# Redesigning an antibody Fv against a Paenibacillus phosphohydrolase

The target was a metal dependent phosphohydrolase from Paenibacillus curdlanolyticus.

Target sequence: MIPLSTLTKAILIATEIHDGQTDKGGNPYILHPLRLLTKASTEDERIVAVLHDVLEDTSYRLQDLVTDGFSQSILDALTALTKLEGESYESFIVRIKQNELATKVKILDIADNMDISRIPTPSEQDIKRIEKYQQALRILYR

Starting Fv, numbered sequentially along each chain: VH: QVQLQESGPGLVAPSQSLSITCTVSGFSLMLRRVNWVRQPPGKGLEWLGMIGRIGVTFYNSALKSRLSISKDNSKSQVFLKMNSLHTDDTARYYCARSRKANMAYWGQGTTVTVSS VL: DIVLTQSPASLSASVGETVTITCRASGNIDHHLAWYQQKQGKSPQLLVYYKGKLADGVPSRFSGSGSGTQYSLKINSLQPDDFGSYYCQHNYNYPDTFGGGTKLEIK

Every structure and binding outcome described here was predicted by computation, not measured.

## The heavy chain loops

In round 1, heavy M30E weakened the predicted interaction relative to the starting design. The methionine had rested against the target's M1, which glutamate only grazed. A charged side chain was probably a poor partner for that greasy residue.

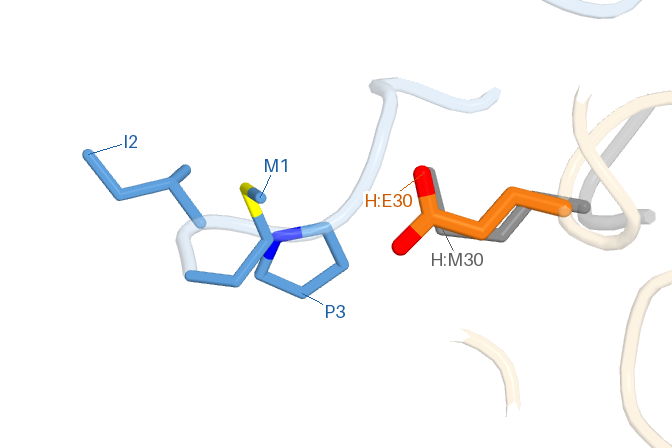
Heavy M30E near target M1, I2 and P3, with the old side chain in gray, the new one in orange and target residues in blue. Dashes in these pictures mark polar contacts in a single prediction; the text follows the consensus of the predictions, so the two can differ.

Round 2 tried heavy R99I, and computed binding was weaker. Arginine had formed a salt bridge with the target's D19. With isoleucine the complex could not be modelled reliably, so its contacts were unknown.

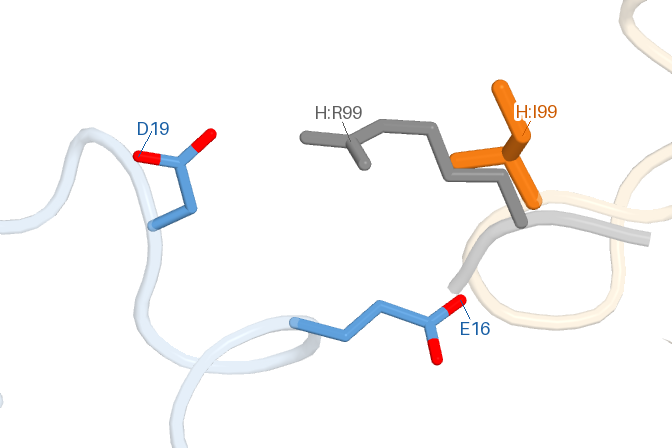
Heavy R99I beside target E16 and D19.

Heavy R99W, in round 3, left predicted binding about the same. Tryptophan also gave up the salt bridge and just brushed the target's E16, so losing the charge could not by itself explain round 2. Perhaps this site accommodated long or large side chains better than a short, branched one. Arginine stayed.

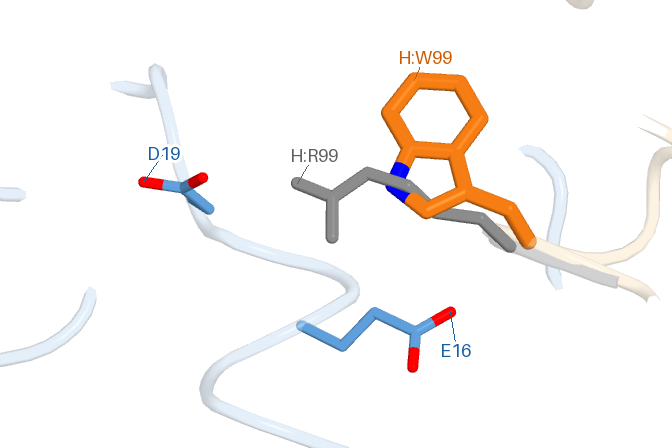
Heavy R99W beside target E16 and D19.

With heavy I54T in round 4, the Fv was predicted to bind more loosely. Threonine kept isoleucine's contact with the target's D68 and even added a hydrogen bond to the backbone of T67. That bond may not have repaid the cost of stripping water from a hydroxyl group.

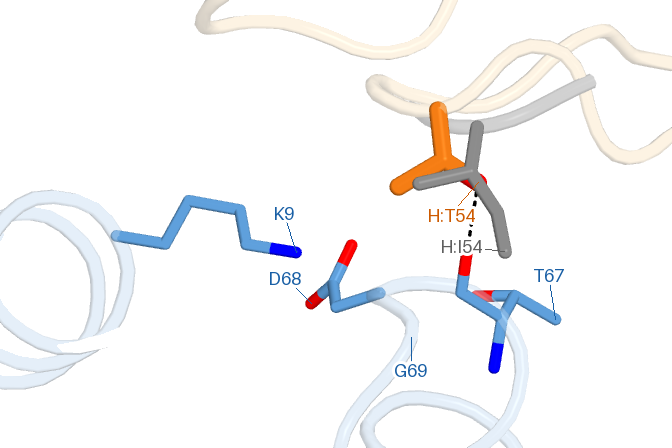
Heavy I54T with target K9, T67, D68 and G69.

When it came to heavy R33Q in round 5, modelled binding got worse. Arginine had lain against the target's D64 and formed a salt bridge with it. Glutamine, shorter and neutral, found no lasting contact to replace either interaction.

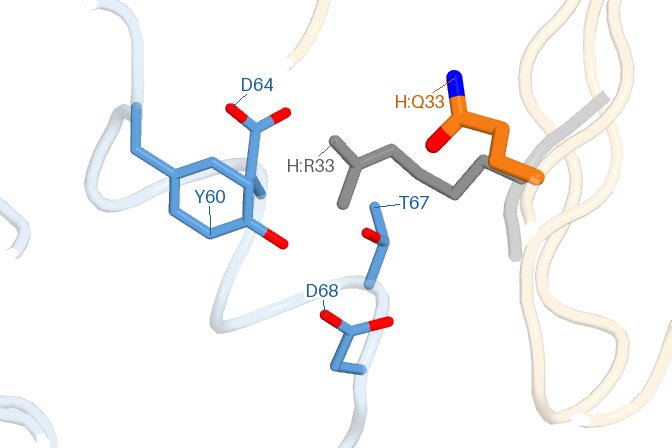
Heavy R33Q with target Y60, D64, T67 and D68.

The round 6 mutant, heavy I54V/A101M, looked like an improvement in the predictions and became the running best. Valine touched the target's D68 as isoleucine had. Alanine had hardly reached the target's S59, Y60 and D64, whereas methionine settled against all three and I17 too.

Elsewhere, heavy R33 and light Y92 gained hydrogen bonds to target D64 and R61 respectively, heavy R53 lost one to target Y60, and light D30 no longer sat near the like-charged target E85. Filling the space at heavy 101 was a plausible source of the gain, but this round could not separate the two substitutions.

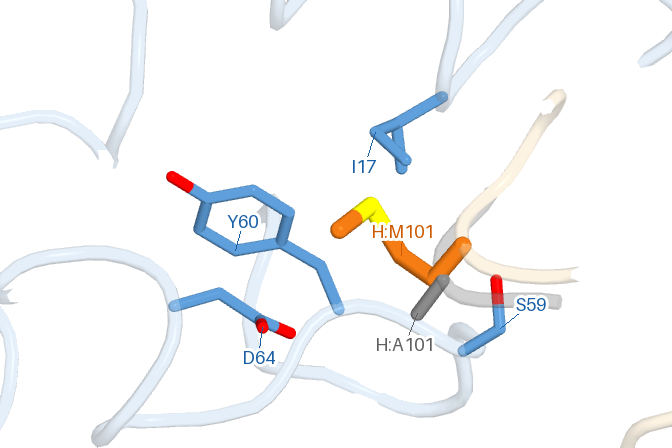
Heavy A101M with target I17, S59, Y60 and D64.

## Heavy and light CDR3

Relative to the running best, heavy S98T in round 7 made the predicted interaction neither stronger nor weaker. Neither residue held a contact with the target, so the extra methyl group apparently had nothing to engage. Serine was retained.

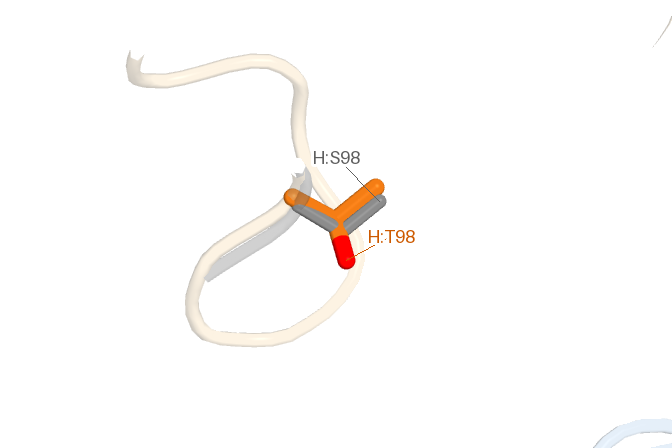
Heavy S98T, with no target residue close enough to be drawn.

Computed binding was also essentially unaltered by light Y94H in round 8. Tyrosine had leaned on the target's Q63, with a backbone hydrogen bond between the two, while histidine only skimmed Q63 and T67. Those tyrosine contacts seemed to matter little, though the substitution was not carried forward.

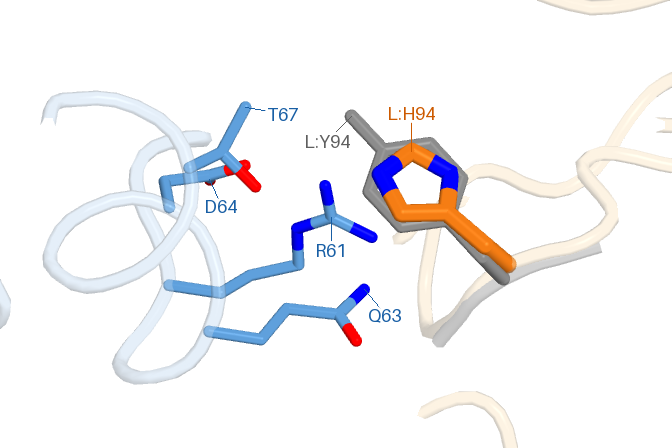
Light Y94H with target R61, Q63, D64 and T67.

## The target surface from D57 to D68

Round 9 introduced heavy R33Y, which strengthened predicted binding and joined the running best. By then arginine had salt bridges to the target's D64 and D68 and a hydrogen bond to the D64 backbone, but it also sat near the target's positive R61. Tyrosine lay against T67 and D68 and hydrogen bonded to D68, while heavy K100 gained contact with target D19.

Relief of charge repulsion may have helped, but neutral glutamine had fared poorly here. The likelier lesson was that tyrosine dropped the charge while still supplying a broad surface and a hydrogen bond.

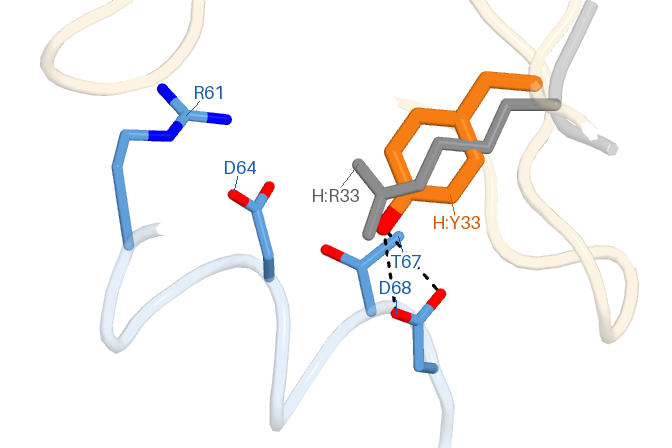
Heavy R33Y with target R61, D64, T67 and D68.

In round 10, the Fv carrying heavy Y33M/light Y50S was predicted to hold the target more loosely. Methionine lost tyrosine's grip on target T67 and D68, and serine scarcely reached target D57, T58 and S59, which the light chain's ring had covered.

Other contacts shuffled: heavy N102 gained a hydrogen bond to target S59 as heavy K100 lost one, and K100 replaced heavy M101 against target I17. With two rings removed together, neither could take the blame alone.

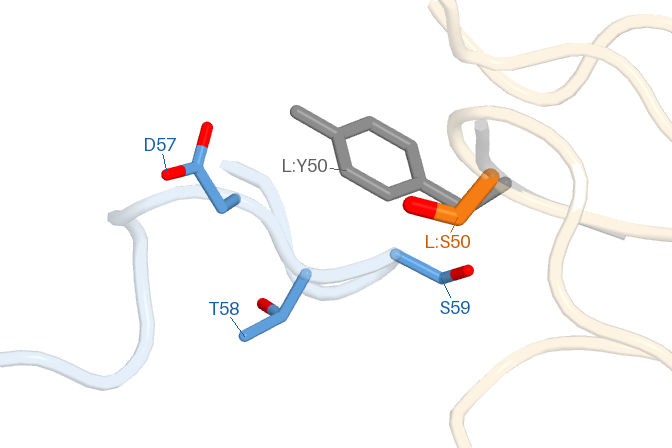
Light Y50S with target D57, T58 and S59.

As for heavy Y33S/M101L in round 11, predicted binding got far worse. No trustworthy model of the complex emerged, leaving the new contacts unknown. Serine was probably too small to stand in for tyrosine at target T67 and D68, and branched leucine may have fitted poorly where methionine lay. Either or both could have been responsible.

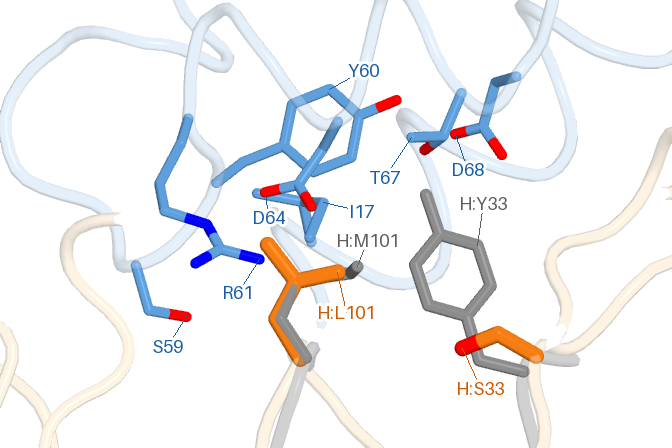
Heavy Y33S/M101L with target I17, S59, Y60, R61, D64, T67 and D68.

Heavy M101A, tested alone in round 12, looked like a large step backward in the predictions, again without a dependable pose. Alanine was presumably too short to span the target's I17, S59, Y60 and D64. This isolated the methionine's value in the running best and supported a role for it in round 6. Yet the starting design had managed with alanine, so the size of the penalty likely depended on the other substitutions.

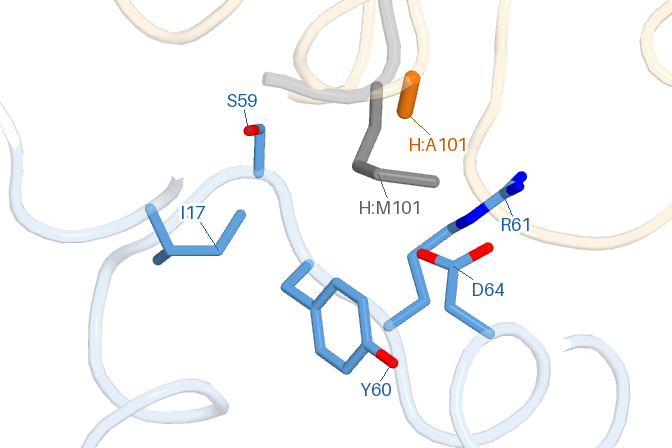
Heavy M101A with target I17, S59, Y60, R61 and D64.

## Heavy CDR2

The consequence of heavy R53S in round 13 was weakened binding in the model. Arginine had stretched across the target's I13 and D68, forming salt bridges with both E16 and D68. Serine managed only a hydrogen bond to D68. Gains elsewhere, including a salt bridge from light D96 to target R61, did not compensate, suggesting that this acidic site wanted length and positive charge.

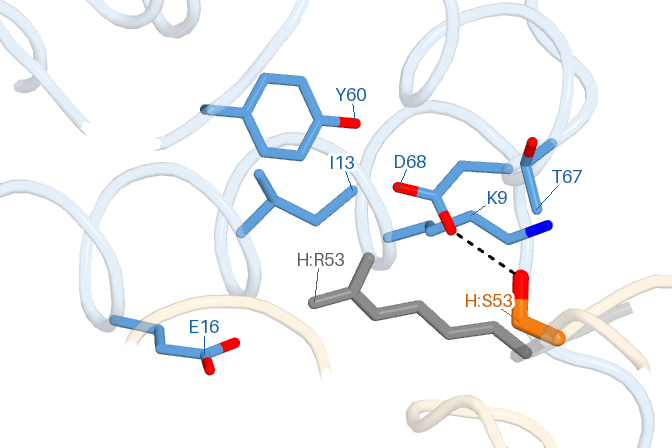
Heavy R53S with target K9, I13, E16, Y60, T67 and D68.

Round 14 tried heavy F58H, which was predicted to bind far more tightly and became the running best. Phenylalanine had made only glancing contact with the target's Q63 and T67. Histidine kept a flat ring but added polar nitrogens, and it hydrogen bonded to T67. The salt bridge from light D96 to target R61 reappeared as well. A better match to polar threonine probably helped, although these contacts hardly explained so large a gain.

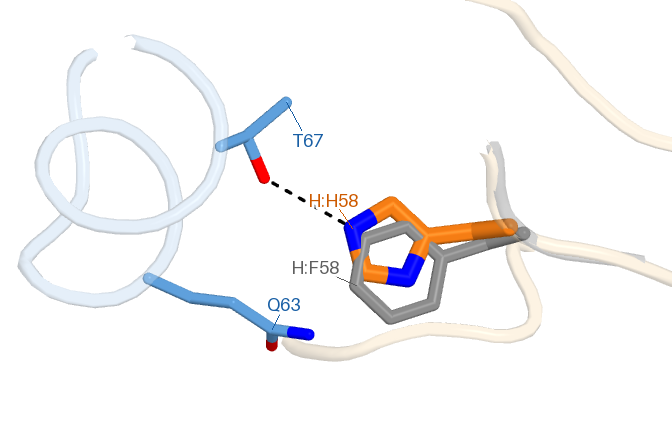
Heavy F58H with target Q63 and T67.

## What the target wanted

The best design overall carried heavy R33Y/I54V/F58H/A101M and an unchanged light chain. It had a confidently modelled interface and was predicted to bind far better than the start.

Final Fv: VH: QVQLQESGPGLVAPSQSLSITCTVSGFSLMLRYVNWVRQPPGKGLEWLGMIGRVGVTHYNSALKSRLSISKDNSKSQVFLKMNSLHTDDTARYYCARSRKMNMAYWGQGTTVTVSS VL: DIVLTQSPASLSASVGETVTITCRASGNIDHHLAWYQQKQGKSPQLLVYYKGKLADGVPSRFSGSGSGTQYSLKINSLQPDDFGSYYCQHNYNYPDTFGGGTKLEIK

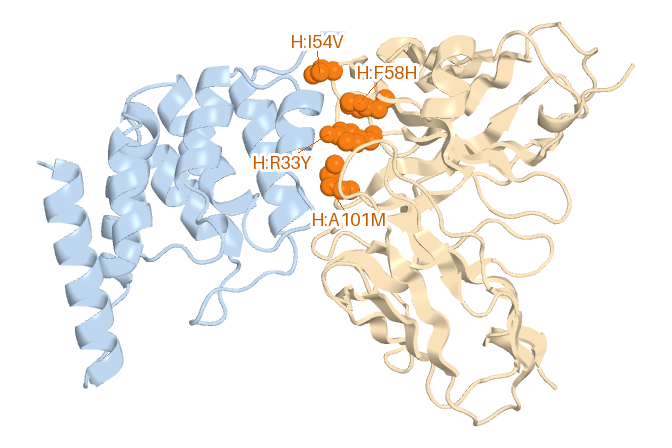
The final complex, with the target in pale blue, the binder in pale orange and side chains that differ from the start as orange spheres.

The predictions favored a long, flexible hydrophobic side chain at heavy 101, with methionine spanning target I17, S59, Y60 and D64. Around target T67 and D68, they favored rings that could hydrogen bond: tyrosine at heavy 33 and histidine at heavy 58. Heavy 53 did best with arginine bridging target E16 and D68, while heavy 30 and 54 preferred nonpolar residues. Light Y50 covered target D57 to S59, though it was never tested alone.

Heavy 98, heavy 99 and light 94 each tolerated a substitution without benefit. The predictions argued against shrinking heavy 53 or 101, and against glutamate at heavy 30, glutamine at 33, threonine at 54 and isoleucine at 99.